Researcher: The target is a winged helix-turn-helix domain-containing protein from Bacilli.

Target sequence: MTNSLIARVKSHLARYERLTASHQPTETIEIDGINVDKRARKVFVLEEEQFFTTKEFDLLVYLMEHPNQVLSKEQLFQQVWGMEIYGGDVATVVVHIKKIREKMKQTGSSPLYIETIWGSGYRFNQQK

Starting minibinder: DPYADFTPSERFVIRILRSLLRSGLISKDNAAAAVARFVLGPNLSREDEESNRRVDAMLDVLGL

Predicted complex (target, then binder):
């Protein structure tokens, strides 16, 4: 193996190590055309930033962190609203899902991102 | 008639919630939750495609 070849291998290994060390899956989420920056609390739909309220953001992130899993309204309420004293109504999850779908430009023609699983809850769909 | 597609019960709820919203007696979040409970029932158990469309329509006309 020549010195030039050894140098090229070392360069590729260093690049690989730099890329894997800089990878922080808990800080960003990308599923299809939806990009979330968790540190900045920003959401991009097809590269266009969309404004999400605090609860809308937290609800979307929780769904995207559990792709292709059916999550009940009660589970979503508990995880996103937590133990907020005198808080809320589980019905607010239905309203927040509607708002999130509108901001993701999800039309009624396709359950592209968030699908309602009747009688069970909601699922964030991720295509292979 | 912007309310032509609503049932009499839906129109009544819309009218009441609009009045409460305009007077500041109900928050937007609480009004939206009330719509959801009206359509889906107190246990949210009547959720299906049609009922979700009814929720969406009522929220839209209320500006919620």
């Amino acid at each position: 193996m020549t010195n030039s070849l050894i140098a090229r291998v070392k360069s590729h290994l260093a690049r690989y190590e730099r890329l894997t060390a800089s990878h922080q899956p808990t800080e960003t989420i990308e599923i299809d055309g939806i990009n979330v920056d968790k540190r900045a609390r920003k959401v991009f739909v097809l590269e266009e930033e969309q404004f999400f309220t605090t609860k809308e953001f937290d609800l979307l992130v929780y769904l995207m962190e559990h792709p292709n899993q059916v999550l009940s309204k009660e589970q979503l309420f508990q995880q996103v609203w937590g133990m907020e004293i005198y808080g809320g109504d589980v019905a607010t999850v239905v309203v927040h899902i509607k708002k999130i779908r509108e901001k993701m430009k999800q039309t009624g023609s396709s359950p592209l991102y968030i699908e309602t699983i009747w009688g069970s809850g909601y699922r964030f769909n991720q295509q292979k | 008639d912007p309310y032509a597609d609503f049932t009499p019960s839906e129109r009544f709820v819309i009218r009441i919630l609009r009045s409460l919203l305009r007077s500041g007696l109900i928050s937007k979040d609480n009004a939206a939750a009330a719509v959801a409970r009206f359509v889906l029932g107190p246990n949210l158990s009547r959720e299906d495609e049609e009922s979700n469309r009814r929720v969406d329509a009522m929220l839209d006309v209320l500006g919620l």

Modeller: All structures and binding effects here are computed predictions, not laboratory measurements.

Researcher: Up, down or flat: how does D60S, in the binder's third helix, affect binding?

Modeller: Flat, as predicted, so the starting design remains the current lead. Serine gives up a salt bridge to target K98, but also removes a negative charge near target E102, and binder D56 picks up the bridge. These effects may cancel.

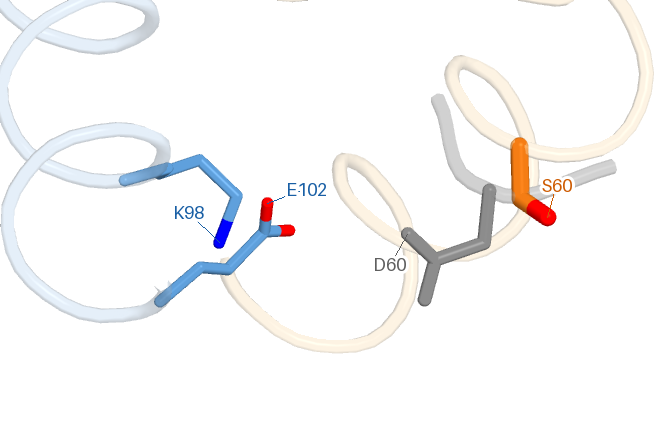
D60S beside target K98 and E102, with the old side chain gray, the new one orange and target residues blue. In every panel, a dashed line is a polar contact in that particular model; the text counts only contacts that most of the models share.

Researcher: How does binding shift, if at all, with R37Y in the second helix?

Modeller: It is predicted to shift downward, so R37 stays. The arginine rests against target D89 and A91 and forms a salt bridge with D89. With tyrosine, the binder cannot be placed reliably, plausibly because a neutral ring cannot replace that charge pairing.

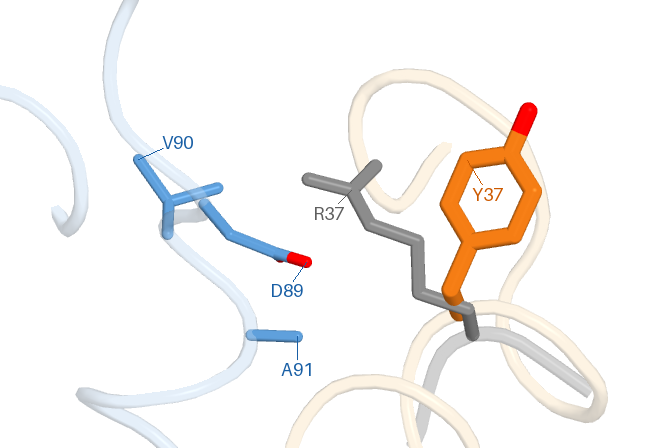
R37Y with target D89, V90 and A91.

Researcher: True or false: relative to the current lead, N52L in the third helix would favor binding.

Modeller: False; predicted binding is about the same, and N52 stays. Both side chains lie against target W118, so making this contact more hydrophobic seems to add little.

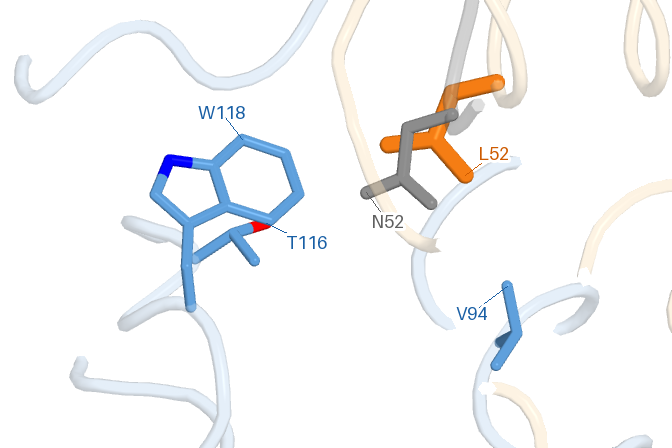
N52L with target V94, T116 and W118.

Researcher: Should E47Q, in the loop before the third helix, be avoided?

Modeller: Not necessarily; it is neutral in the prediction, though not carried forward. Glutamine still touches target W118 but loses the salt bridge to target K73. New contacts may compensate: binder D29, A33 and D56 engage target W81, T92 and K98, respectively.

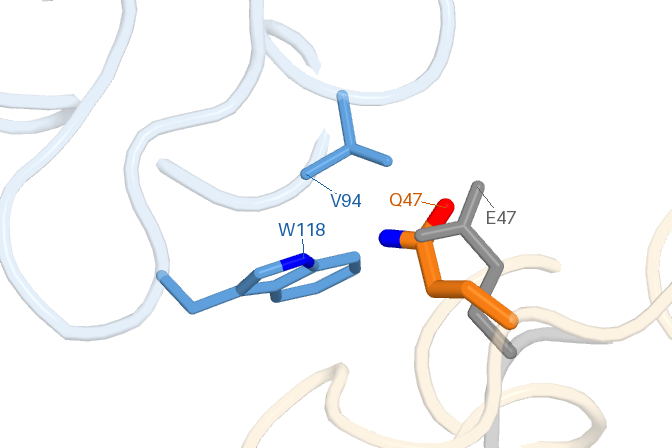
E47Q with target V94 and W118, the old binder overlaid on the new pose.

Researcher: Does A32M+D56S send binding up, down or nowhere?

Modeller: Up, by prediction, and this becomes the current lead. In the second helix, methionine keeps alanine's contact with target V95 while offering more hydrophobic surface. In the third, serine hydrogen-bonds to target K98, where aspartate simply rested against it. Binder D29 also gains hydrogen bonds to target W81 and T92, despite approaching the like-charged E84. Neither mutation can be credited alone.

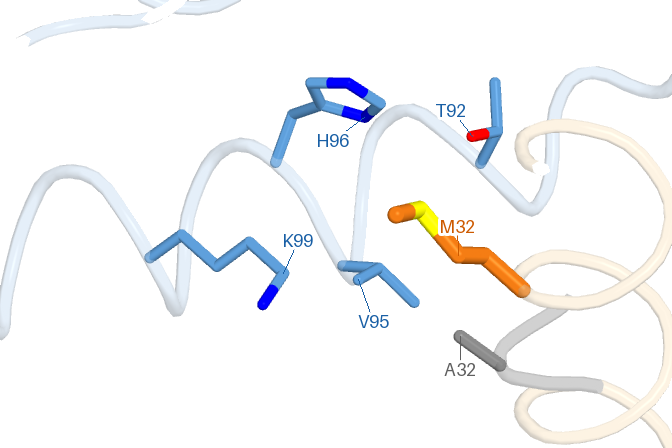
A32M with target T92, V95, H96 and K99.

Researcher: Can you tell me how binding shifts with A33N, in the second helix?

Modeller: Sharply downward in the prediction, so A33 stays. The alanine fits against target D89, A91 and T92, whereas asparagine yields no dependable bound arrangement. There is probably too little room for a larger, polar group.

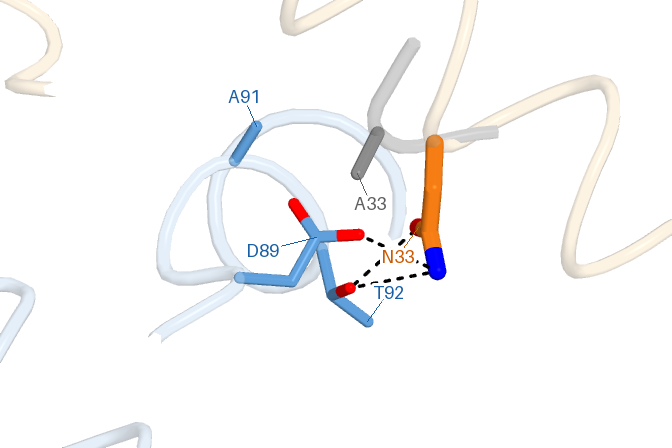
A33N with target D89, A91 and T92.

Researcher: True or false: N30Y, on the same helix, would favor binding.

Modeller: False; it is expected to disfavor binding and is not kept. Asparagine hydrogen-bonds to the backbone of G87 in a target loop, while tyrosine finds no lasting contact. The bonds from binder D29 to target T92 and binder S56 to target K98 also disappear, suggesting that the small amide helps seat the binder.

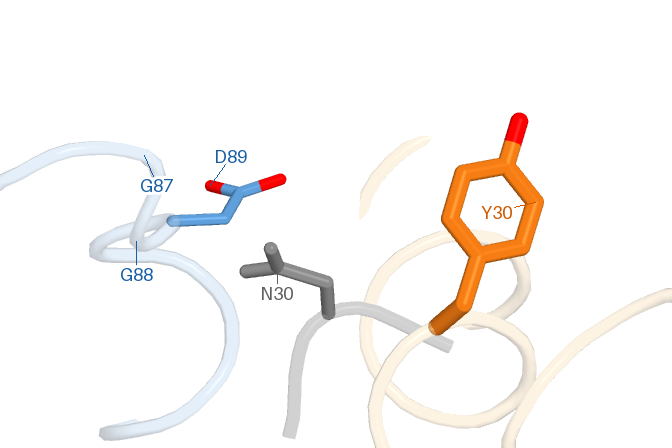
N30Y with target G87, G88 and D89.

Researcher: Should L64I, at the binder's C-terminus, be avoided?

Modeller: No, it boosts predicted binding and joins the current lead. Either residue makes a backbone hydrogen bond to target K99, so the local contact doesn't explain the gain. The effect may be indirect: binder N52 now touches and hydrogen-bonds to target K98, while binder S56 switches from K98 to target E102.

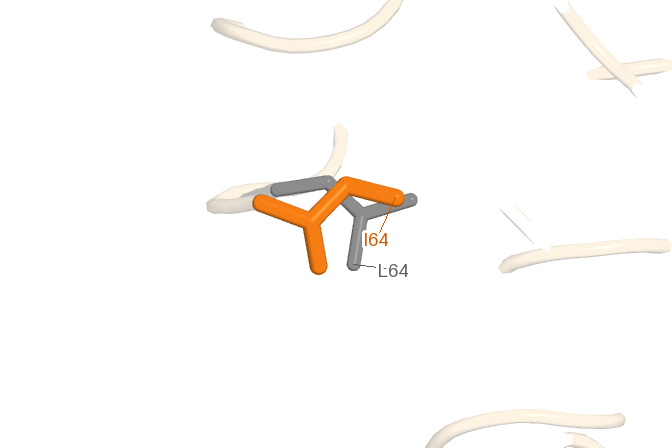
L64I, with no target residue near enough to draw.

Researcher: Up, down or flat for D29L+I64L?

Modeller: Far down, as modelled, and neither is kept. No trustworthy complex emerges. In the current lead, D29 hydrogen-bonds to target W81 and, through its backbone, T92, while I64 bonds to target K99. Because I64L only restores a leucine that earlier leads tolerated, D29L is the likelier main cause, perhaps because leucine's side chain cannot accept a hydrogen bond.

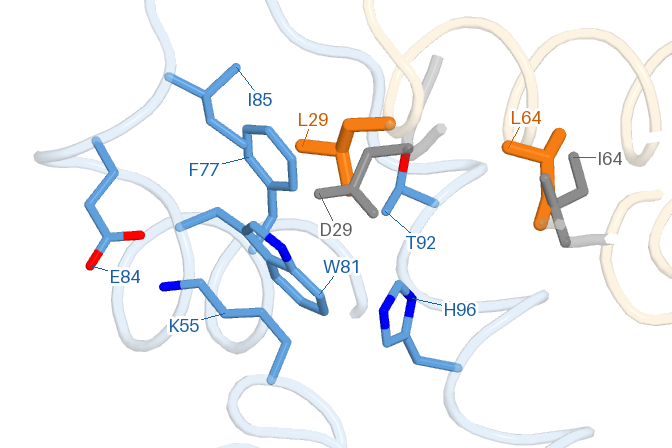
D29L+I64L with target residues including W81, E84, T92 and H96.

Researcher: Which way, if any, does binding move with A33W?

Modeller: Steeply downward by prediction, so alanine stays. Its fit against target D89, A91 and T92 gives way to an uncertain placement of the binder. Since polar asparagine and aromatic tryptophan both fare badly, size looks like the constraint.

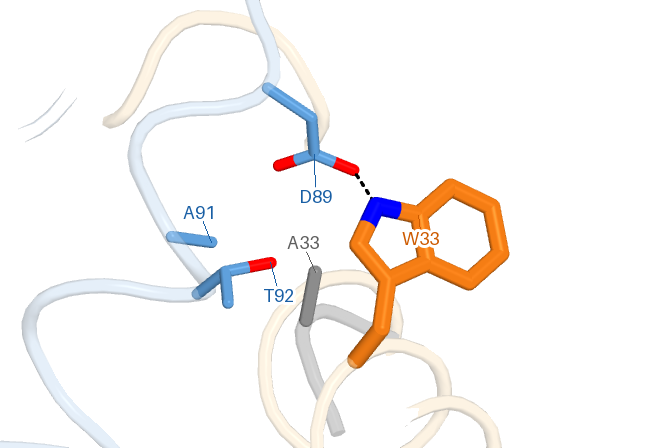
A33W with target D89, A91 and T92.

Researcher: True or false: S45D, in the loop between the second and third helices, would favor binding.

Modeller: True, by a large predicted margin, making this the current lead. Serine has no stable partner. Aspartate forms a salt bridge with target K73, nestles against T116 and W118, and hydrogen-bonds to the G119 backbone. A short carboxylate seems well suited to a site offering both a positive charge and a backbone donor. Nearby, binder L44 gains contact with target V94, and binder E47 moves from target W118 to T116.

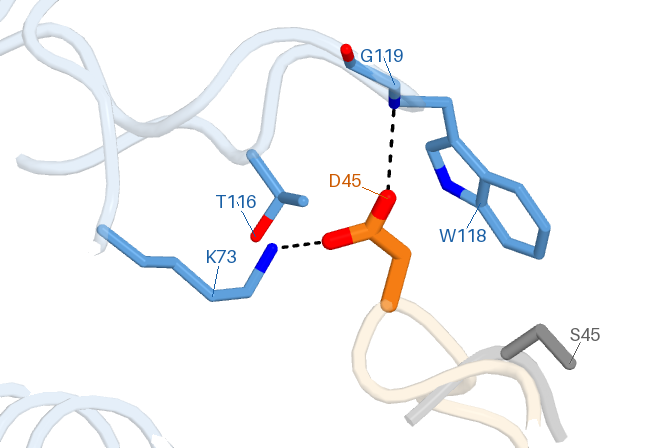
S45D with target K73, T116, W118 and G119, the old binder overlaid on the new pose.

Researcher: Should N43Q+D45F, both in that loop, be avoided?

Modeller: Yes, predicted binding drops greatly, and the current lead stands. Glutamine loses asparagine's faint contact with target W118. Phenylalanine lies against target V90 and A91 and makes a backbone hydrogen bond to K73, but aspartate's salt bridge and contacts with T116, W118 and G119 are gone. That loss could explain the drop, though this trial cannot separate the mutations.

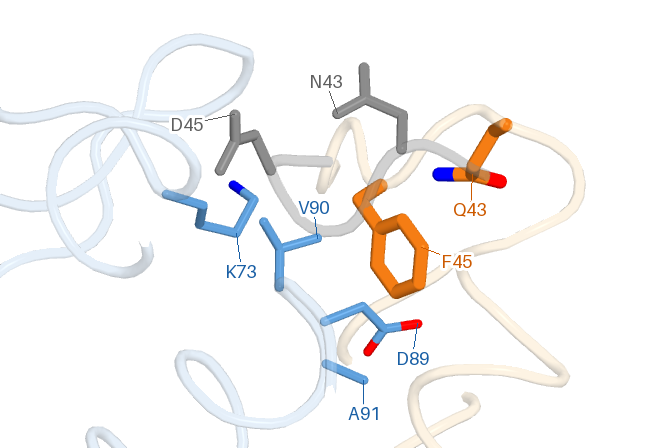
N43Q+D45F with target K73, D89, V90 and A91, the old binder overlaid on the new pose.

Researcher: Is binding up, down or flat with N43R?

Modeller: Far down in the prediction, so N43 stays. Asparagine only grazes target W118, and arginine has no steady partner. However, binder D45 loses its salt bridge to target K73 and its contact with T116, and binder L44 leaves target V94. Position 43 may therefore matter by shaping the loop.

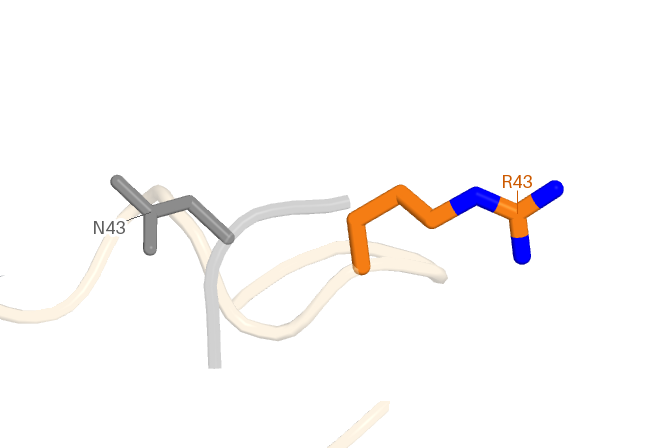
N43R, the old binder overlaid on the new pose, with no target residue near enough to draw.

Researcher: How does binding shift, if at all, with R46E+N52R?

Modeller: Computed binding shifts downward, and the pair is dropped. Where R46 only brushes target W118, glutamate forms a salt bridge with K73, contacts V94 and W118, and hydrogen-bonds to Y122. At binder position 52, a backbone hydrogen bond to target K98 fades to a glancing contact. Binder D45 loses its own bridge to K73, so the two carboxylates may compete, but either mutation could be responsible.

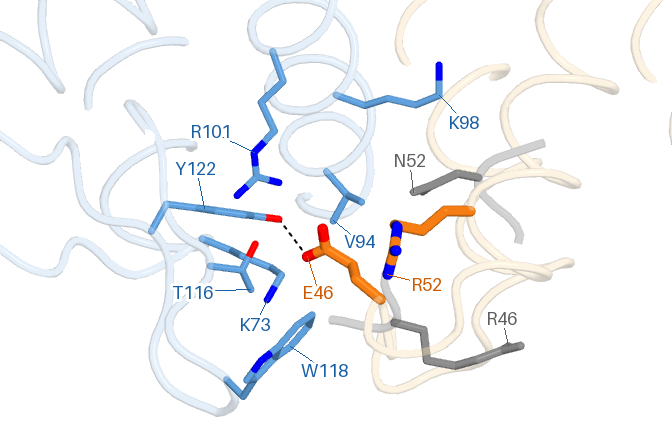
R46E+N52R with target residues including K73, V94, K98, W118 and Y122.

Researcher: True or false: N52A would favor binding over the current lead.

Modeller: False; modelled binding is essentially unaffected, and N52 stays. Alanine loses the backbone hydrogen bond and scarcely reaches target K98, which suggests that this bond contributes little.

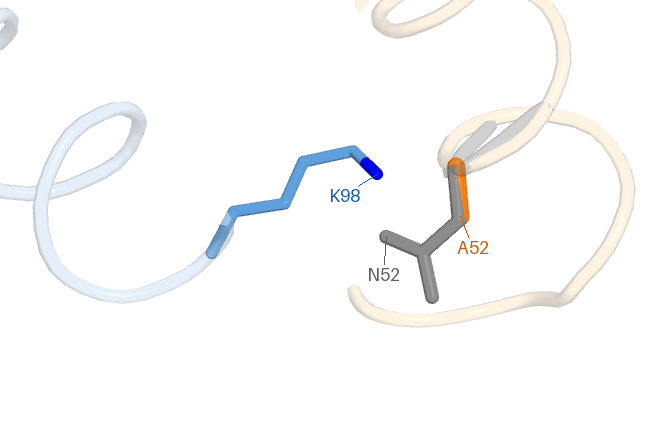
N52A with target K98.

Researcher: Should D45A be avoided?

Modeller: Yes, expected binding falls sharply, so D45 stays. Alanine holds none of aspartate's contacts with target K73, T116, W118 and G119. Binder L44 and E47 also lose target V94 and T116, respectively. With serine and alanine both far behind aspartate, the carboxylate appears to anchor the loop.

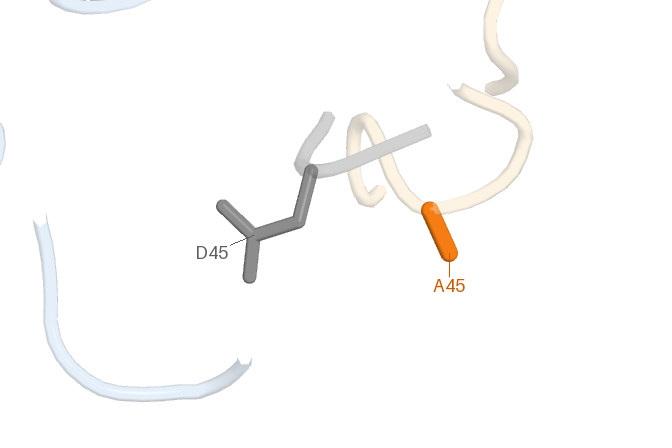
D45A, the old binder overlaid on the new pose, with no target residue near enough to draw.

Researcher: Which design comes out best overall?

Modeller: The one carrying A32M+S45D+D56S+L64I. It is predicted to bind far better than the start, with a confidently modelled interface.

Final sequence: DPYADFTPSERFVIRILRSLLRSGLISKDNAMAAVARFVLGPNLDREDEESNRRVSAMLDVLGI

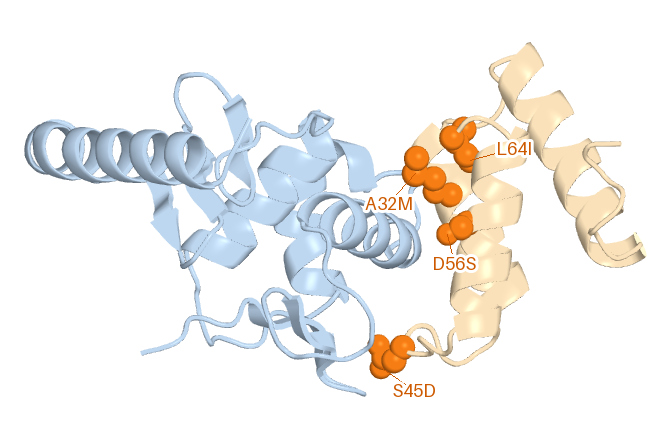
The final complex, with the target pale blue, the binder pale orange and side chains that differ from the start as orange spheres.

Researcher: What does this target want from a binder?

Modeller: The predictions most clearly favor aspartate at binder position 45, pairing with target K73 and reaching the G119 backbone. In the same loop, N43 seems to support the shape, hydrophobic L44 meets target A91 and V94, and E47 pairs with target R101.

On the binder's second helix, they favor hydrogen-bonding side chains at 29 and 30, a small alanine at 33, and a positive arginine at 37 facing target D89. Binder M32, against target V95, and S56, bonded to target K98 in the final model, are supported only as a pair. Isoleucine is preferred to leucine at 64, for unclear reasons. Positions 47, 52 and 60 tolerate the single mutations tried.

The predictions argue against enlarging A33, replacing the polar partners at 29, 30 and 37 with hydrophobic or aromatic groups, putting arginine at 43, or removing the carboxylate at 45. They also suggest caution with any nearby change that separates binder D45 from target K73, even one that adds contacts of its own.